# Varying an antibody Fv against a SnoaL-like protein

The target is a SnoaL-like domain-containing protein from Bradyrhizobium.

Target sequence: MTAQAMNRASAEPFVAAWCASWRKVDIDAVVGHFADDAQMRSPLALTLTGSPTVTGAENIRAYWRKAYGHIESADLKILSWSFDDTIARLTVWWQLGDTRASEFMDFDDAGRVVRSEAFYGK

Starting Fv, numbered sequentially along each chain: VH: QITLKESGPTLVKPTQTLTLTCTFSGFTEYFFLDKTSWIRQPPGKALEWLASIYNFNRKVYNPSLKSRLTVTKDTSKNQVVLTMTNMDPVDTATYYCARDDKLQLAYWGQGTLVTVSS VL: DIQMTQSPSSLSTSVGDRVTITCRASQDVEDFLAWYQQKPGKAPKLLIYDATTLQSGVASRFSGSGSGTDFTFTISSLQPEDVATYFCQQSRRTPLTFGQGTKLEIK

In silico complex, binder last:
């Protein structure tokens, strides 16, 4: 296996890169972490497309372009993150303006995101 | 129901600074990717986008006017304010504020005509 | 800047007729294209967004088509209340830019 599984040590630079990519709204950089057949769930996807689930990296790219493609930059703040080595799951708690959210990411053995779920709080 | 109203001077002399306030009410849902925009329309001419401010506080400006424009918001007063410096007779236009409904400019104020003349 | 060019600049036709207005972008705007109606002395009203999607509360006789650089707005059967200026707007890139408008009148 030439690619490396995610662990707590590799999760830290992943979170930094993920945050930096979203601060620039670099959708291609974010999608580049995803497996081709990844699934993403989000309440925003339900609001904008009628389904909370988006399947496939190219469909995820299209959805994010629709939702965020008109924004040139964002002041995204990482509030906290954690990584569970046993199940290879990352949780990120972030804030954009008045909006707080969390996001779970599951990884395959090559360190690519296979499932992502976003949760928006009140 | 969402309403928007522009307020400010209707007559401005050349070189003066224009300050316009958009006051909105009736907002029931908050979508953080939505924005409030200022758009003007000279008599008989096309609409021109001036500036926008996103609910998450990102500001964007028309590059051709950026040095003259400032947009701010006061969430506690439900207001968005546009300041435009060094006004000229060519800036005579109806100025609109508009607000997104899920990424689309669906809510517009009635507009205010600002005349720039000696 | 992306220029939006409409055709025709004005149009006079009869109640019940099909109306077609075109809009061309100087660069690819994908489907980030909206159509507005503006009556004299009034603010613009959003009719169509994402090139083809009808805004809530807008009559079904209005429709939009196209993607990329070439877009079409259609009124399937013109009604008296449709007398207005119509224009397109792209939101793919800043500055957001508008077409110069098409003035629609009834004979």
């Amino acid at each position: 296996m030439t690619a490396q599984a995610m662990n707590r040590a590799s999760a830290e630079p992943f979170v930094a890169a993920w945050c930096a990519s979203w601060r620039k709204v670099d959708i291609d950089a974010v999608v580049g972490h995803f497996a081709d057949d990844a699934q993403m769930r989000s309440p925003l996807a339900l609001t904008l497309t009628g389904s909370p689930t988006v399947t496939g990296a190219e469909n995820i790219r299209a959805y994010w372009r629709k939702a965020y493609g008109h924004i040139e930059s964002a002041d995204l703040k990482i509030l906290s993150w954690s990584f569970d080595d046993t199940i290879a799951r990352l949780t990120v708690w972030w804030q954009l303006g008045d909006t707080r959210a969390s996001e779970f990411m599951d990884f395959d053995d090559a360190g690519r995101v296979v499932r992502s779920e976003a949760f928006y709080g009140k | 129901q969402i309403t928007l109203k522009e307020s400010g001077p209707t007559l401005v002399k050349p070189t003066q600074t224009l300050t316009l306030t958009c006051t909105f009410s009736g907002f029931t849902e908050y979508f953080f990717l939505d924005k409030t925009s200022w758009i003007r329309q000279p008599p008989g001419k096309a609409l021109e986008w001036l500036a926008s401010i996103y609910n998450f506080n990102r500001k964007v400006y028309n590059p051709s006017l950026k040095s003259r424009l400032t947009v701010t918001k006061d969430t506690s007063k439900n207001q968005v304010v546009l300041t435009m410096t060094n006004m000229d007779p060519v800036d005579t236009a109806t100025y609109y504020c508009a607000r997104d409904d899920k990424l689309q400019l669906a809510y517009w104020g009635q507009g205010t005509l600002v005349t720039v003349s000696s | 800047d992306i220029q939006m060019t409409q055709s025709p600049s004005s149009l006079s036709t009869s109640v019940g007729d099909r109306v077609t207005i075109t809009c061309r972008a100087s660069q690819d705007v994908e489907d980030f294209l909206a159509w507005y109606q503006q009556k004299p002395g009034k603010a613009p009203k959003l009719l169509i967004y994402d090139a083809t999607t009808l805004q809530s509360g807008v009559a079904s006789r209005f429709s939009g088509s196209g993607s990329g650089t070439d877009f079409t707005f259609t009124i399937s059967s013109l009604q008296p209340e449709d007398v207005a200026t119509y224009f397109c707007q792209q939101s793919r890139r800043t500055p957001l830019t508008f077409g110069q408008g098409t003035k629609l009148e009834i004979k």

Every structure and every effect on binding described here is predicted by computation, not measured.

## 1. VH L33D and VL E30A

If VH L33D and VL E30A are introduced, the predicted verdict is severe impairment of binding. In the parent sequence, VH L33 rests against target A67 and Y68, while VL E30 forms a salt bridge with target R65. The variant cannot be placed reliably on the target. Burying a carboxylate or removing the charge pair could each be responsible, and neither substitution is kept.

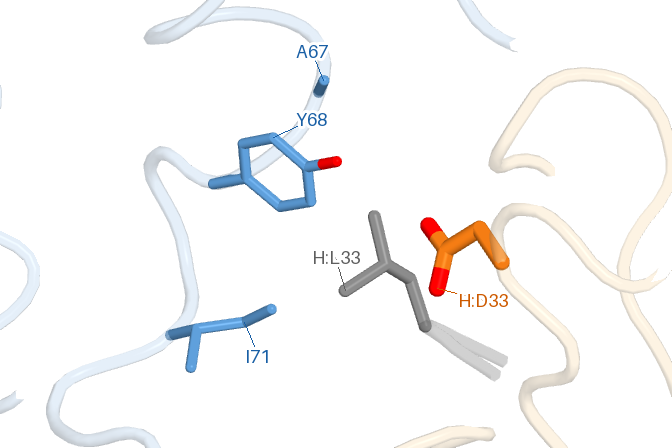
VH L33D beside target A67, Y68 and I71, with the old side chain gray, the new one orange and target residues blue. Throughout, dashed lines are the polar contacts of just the one model drawn; only those that persist from model to model count as bonds in the text.

## 2. VH L33V and VH L103D

For VH L33V with VH L103D, the predicted call is greatly reduced binding. Both leucines touch target A67, and VH L103 also meets target L48 and H70. No dependable pose emerges. Valine may fall short of this largely nonpolar surface, and aspartate may be costly to bury against it. Both leucines stay.

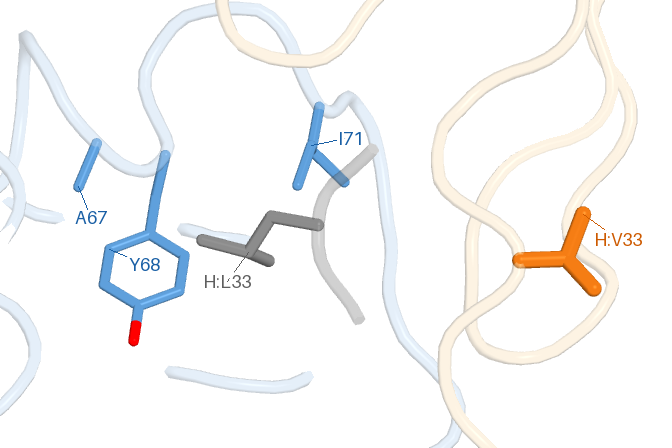
VH L33V, overlaid on the parent pose, near target A67, Y68 and I71.

## 3. VH L33M and VH K102S

With VH L33M and VH K102S, modelled binding drops sharply. Methionine remains hydrophobic but lacks leucine's branched shape, and serine probably cannot reach target T47 as VH K102 does. The pose is uncertain, and the pair is discarded. VH L33 looks sensitive, although each of its replacements comes with a second substitution.

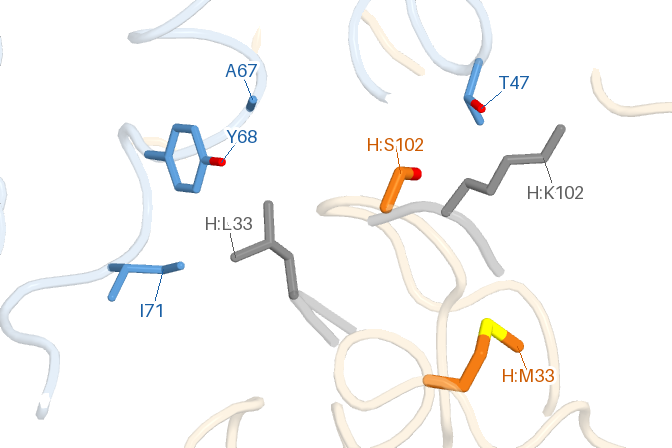
VH L33M and VH K102S, overlaid on the parent pose, with target T47, A67, Y68 and I71.

## 4. VH K102Q and VL R92S

Swap in VH K102Q and VL R92S, and the Fv is expected to be a much weaker binder. The original contacts are modest: VH K102 leans on target T47, and VL R92 grazes target G69. Both substitutions remove positive charge, but without a trustworthy new pose, the contacts do not explain so large a loss. The parent sequence stands.

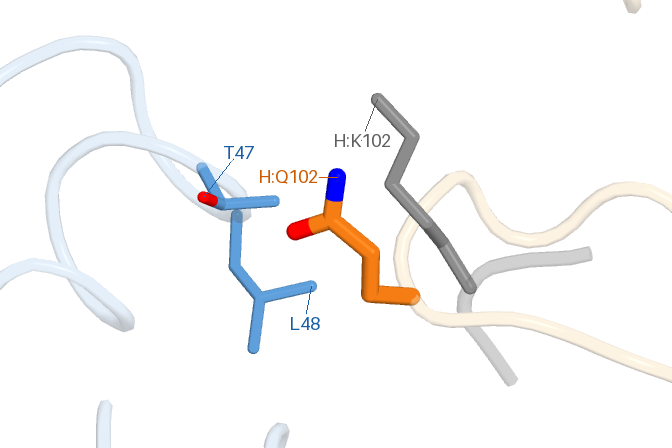
VH K102Q, overlaid on the parent pose, near target T47 and L48.

## 5. VH E29G and VL L33F

If VH E29G and VL L33F are introduced, the prediction is improved binding. Neither position contacts the target steadily, before or after, so the effect is probably indirect, perhaps through loop shape. VL F32 now meets target G69, while VL R93 hydrogen-bonds to that glycine's backbone and lies against target E72. Meanwhile, VH F56 leaves target I71, and VL T94 loses its hydrogen bond to target E72. Both substitutions enter the parent sequence.

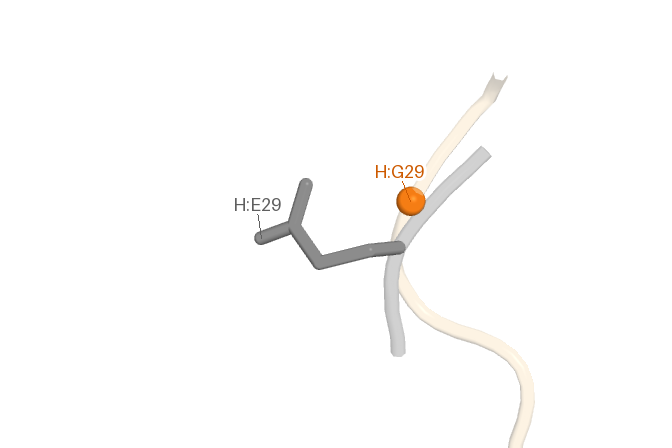
VH E29G, with the old binder overlaid on the new pose and no target residue near enough to draw.

## 6. VL R93L

The predicted call on VL R93L is reduced binding. Arginine hydrogen-bonds to the target G69 backbone and forms a salt bridge with target E72. Leucine can do neither and finds no lasting contact. VL F32 and VL R92 also lose their hold on target G69. This lone substitution suggests that the target loop favors a positive hydrogen-bond donor here, and arginine stays.

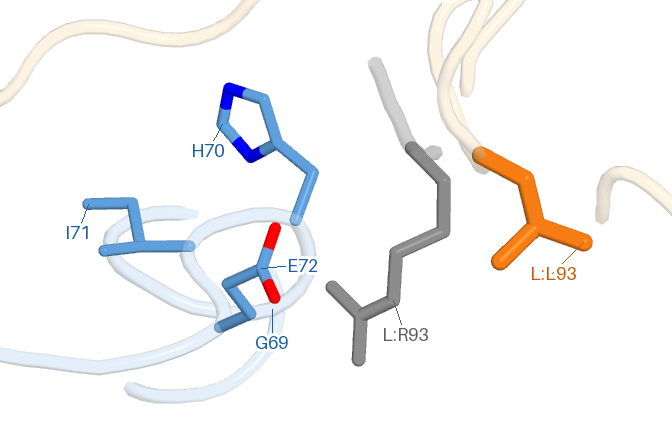
VL R93L beside target G69, H70, I71 and E72.

## 7. VH L103W and VL F32D

With VH L103W and VL F32D, computed binding falls steeply. Tryptophan retains leucine's contacts with target L48 and A67 and adds target K66. Aspartate exchanges the phenylalanine's packing against target R65, G69 and H70 for a salt bridge with target K66. The Fv shifts, breaking the salt bridge between VL D31 and target R65. Extra bulk, the missing ring or both may outweigh the new contacts, and neither substitution is retained.

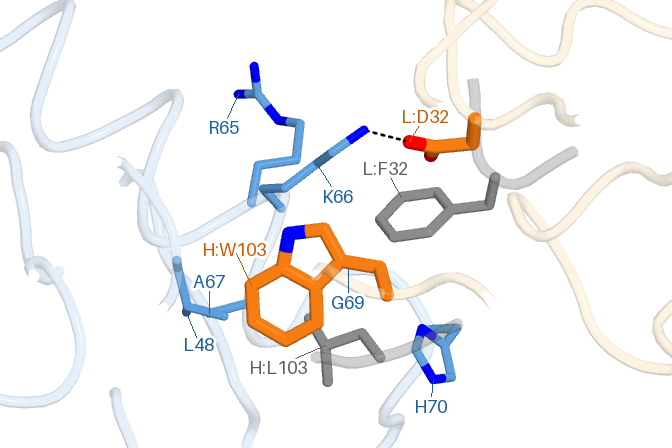
VH L103W and VL F32D with target L48, R65, K66, A67, G69 and H70.

## 8. VH F31N

Swap in VH F31N, and the Fv becomes a stronger predicted binder. Phenylalanine lies across target L44, T47 and L48, whereas asparagine only brushes L44 and T47. VH L33 takes over from VH F32 at target L44, and framework residue VH K73 gains a salt bridge with target D98. Packing is lost between VH Y54 and target H70, and between VH K102 and target T47. The smaller residue may let its neighbors settle more favorably, and it is carried forward.

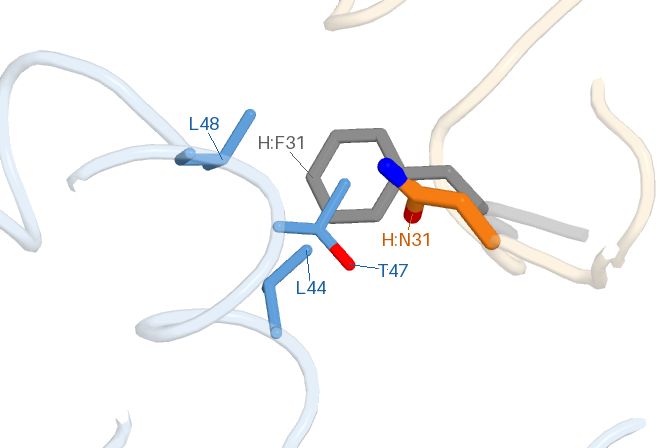
VH F31N beside target L44, T47 and L48.

## 9. VH R58K and VH L105I

If VH R58K and VH L105I are introduced, the modelled verdict is better binding. Lysine preserves arginine's hydrogen bond to the target S73 backbone and also nestles against target I71, as VH Y54 now does. VH position 105 has no persistent contact with either side chain. A closer fit around target I71 is a plausible cause, but an indirect contribution from isoleucine cannot be excluded. Both join the parent sequence.

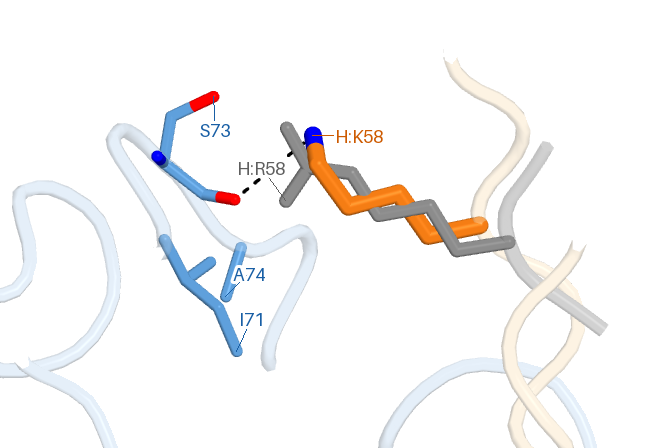
VH R58K beside target I71, S73 and A74.

## 10. VH F56N and VH L103G

For VH F56N with VH L103G, the predicted call is weaker binding. Asparagine keeps the main-chain hydrogen bond to target D98 but loses the ring's contact with target L96. Glycine has no side chain to cover target L48 and A67. VH Y54 and VH K58 also let go of target I71. Lost hydrophobic packing at either site could account for the decline, and the pair is set aside.

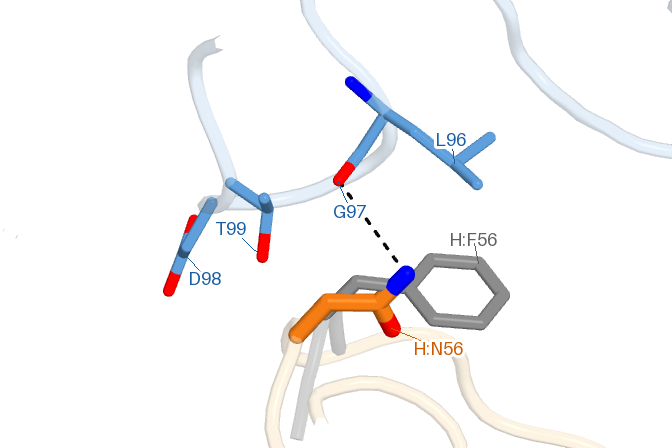
VH F56N beside target L96, G97, D98 and T99.

## 11. VH Y54L

With VH Y54L, binding drops heavily in the model. Tyrosine hydrogen-bonds to target H70 and sits against target I71, and leucine keeps only the latter contact. The Fv changes position, drawing VH F32 away from target Y68, L96 and T99 and bringing VH F56 onto target Y68. Hydrophobicity alone appears insufficient here, and tyrosine stays.

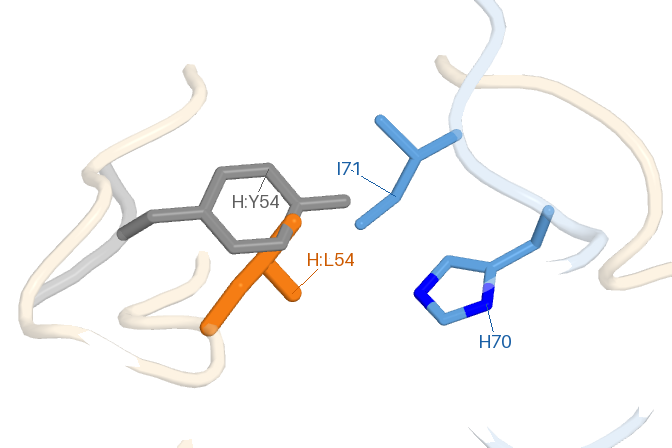
VH Y54L beside target H70 and I71.

## 12. VH Y54F and VH F56Y

Swap in VH Y54F and VH F56Y, and the Fv is predicted to bind much like the parent sequence. VH F54 lacks the hydrogen bond and only skims target H70 and I71. VH Y56 preserves the contact with target L96 and the backbone bond to target D98. Set beside the leucine result, this suggests that the ring at VH 54 matters more than its hydroxyl, though compensation by the second substitution is possible. Neither is adopted.

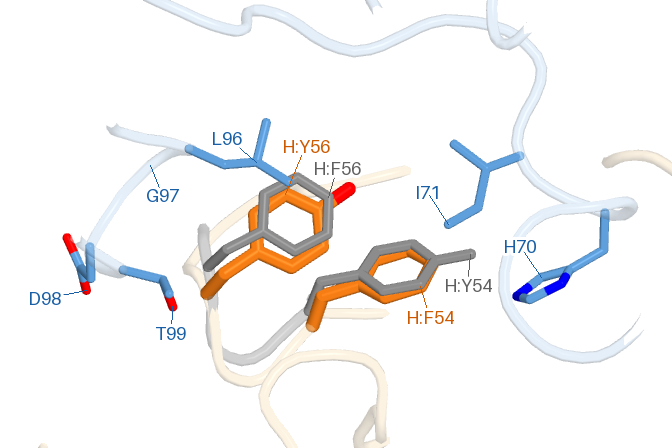
VH Y54F and VH F56Y with target H70, I71, L96, G97, D98 and T99.

## 13. VH F56Y and VL R92K

If VH F56Y and VL R92K are introduced, the expected verdict is essentially no change in binding. Tyrosine again reproduces phenylalanine's contacts, and lysine, like arginine, donates a hydrogen bond to the target G69 backbone. Some packing at target L44 and I71 disappears without evident cost. Both substitutions seem to conserve the relevant chemistry, and the parent sequence remains as it is.

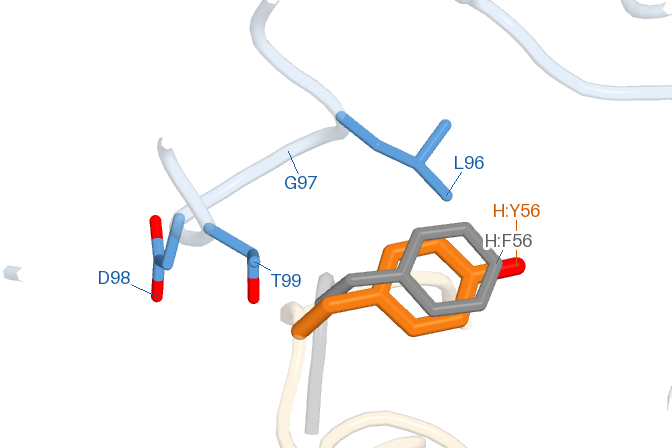
VH F56Y beside target L96, G97, D98 and T99.

## 14. VH F32S

The computed call on VH F32S is far weaker binding. Phenylalanine fits among target Y68, L96, T99 and Y120, while serine makes no stable contact. The Fv is repositioned, and VH L33 loses target L44, A67 and Y68. The large ring probably anchors its loop in a way that a small polar side chain cannot, and it is retained.

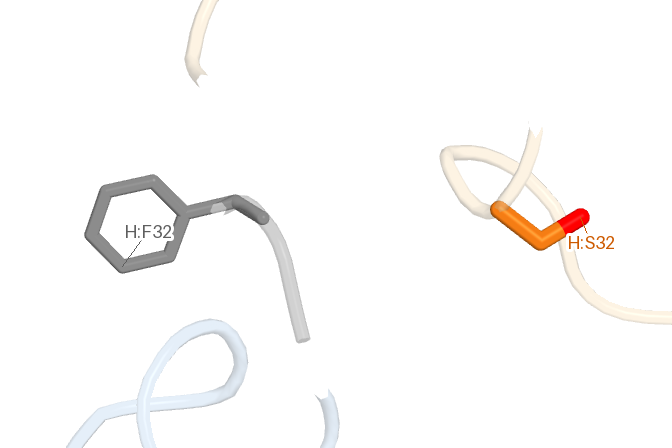
VH F32S, with the old binder overlaid on the new pose and no target residue near enough to draw.

## 15. VH F56E

With VH F56E, predicted binding falls a long way. Glutamate loses both the packing against target L96 and the backbone bond to target D98. The pose moves, and VH F32, L33 and Y54 each give up packing. A negative charge is probably ill suited to a site beside a leucine and an aspartate, which fits the tolerance of neutral, aromatic tyrosine. The substitution is not kept.

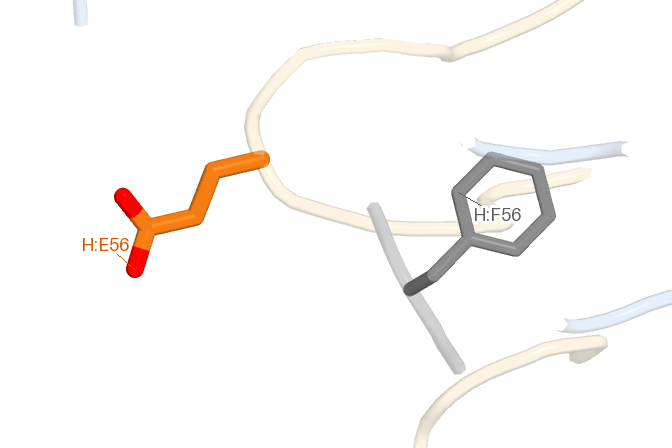
VH F56E, with the old binder overlaid on the new pose and no target residue within drawing range.

## The best design and what the target favors

The best design is variant 9, carrying VH E29G, F31N, R58K and L105I together with VL L33F. It is predicted to bind far better than the start, and its interface is modelled with confidence.

Final sequence: VH: QITLKESGPTLVKPTQTLTLTCTFSGFTGYNFLDKTSWIRQPPGKALEWLASIYNFNKKVYNPSLKSRLTVTKDTSKNQVVLTMTNMDPVDTATYYCARDDKLQIAYWGQGTLVTVSS VL: DIQMTQSPSSLSTSVGDRVTITCRASQDVEDFFAWYQQKPGKAPKLLIYDATTLQSGVASRFSGSGSGTDFTFTISSLQPEDVATYFCQQSRRTPLTFGQGTKLEIK

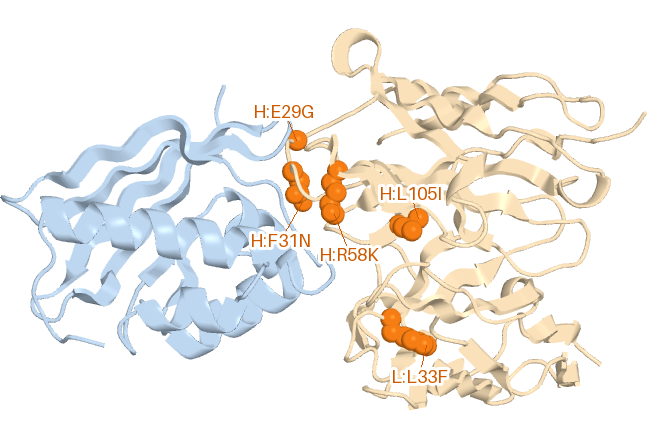
The final complex, with the target pale blue, the binder pale orange and side chains that differ from the start as orange spheres.

The predictions favor an aromatic core: VH F32 among target Y68, L96, T99 and Y120, VH Y54 beside target H70 and I71, and VH F56 against target L96. Single substitutions support each, and either phenylalanine or tyrosine appears acceptable at VH 54 and 56. Leucines at VH 33 and 103 cover the helical surface around target L44, L48 and A67, though the evidence for them comes only from paired substitutions.

Around that core, the models favor complementary polar groups, most clearly VL R93 facing target G69 and E72. The final pose also pairs VL E30 with target R65, VL D50 with target K66, and VH K73 with target D98. VL F32 and a basic residue at VL 92 meet target G69, while VH K58 reaches target I71 and S73.

The predictions argue against replacing the core rings with small, aliphatic or acidic side chains, or making VL 93 nonpolar. They also prefer asparagine to phenylalanine at VH 31, so a side chain that touches more of the target is not always the better choice.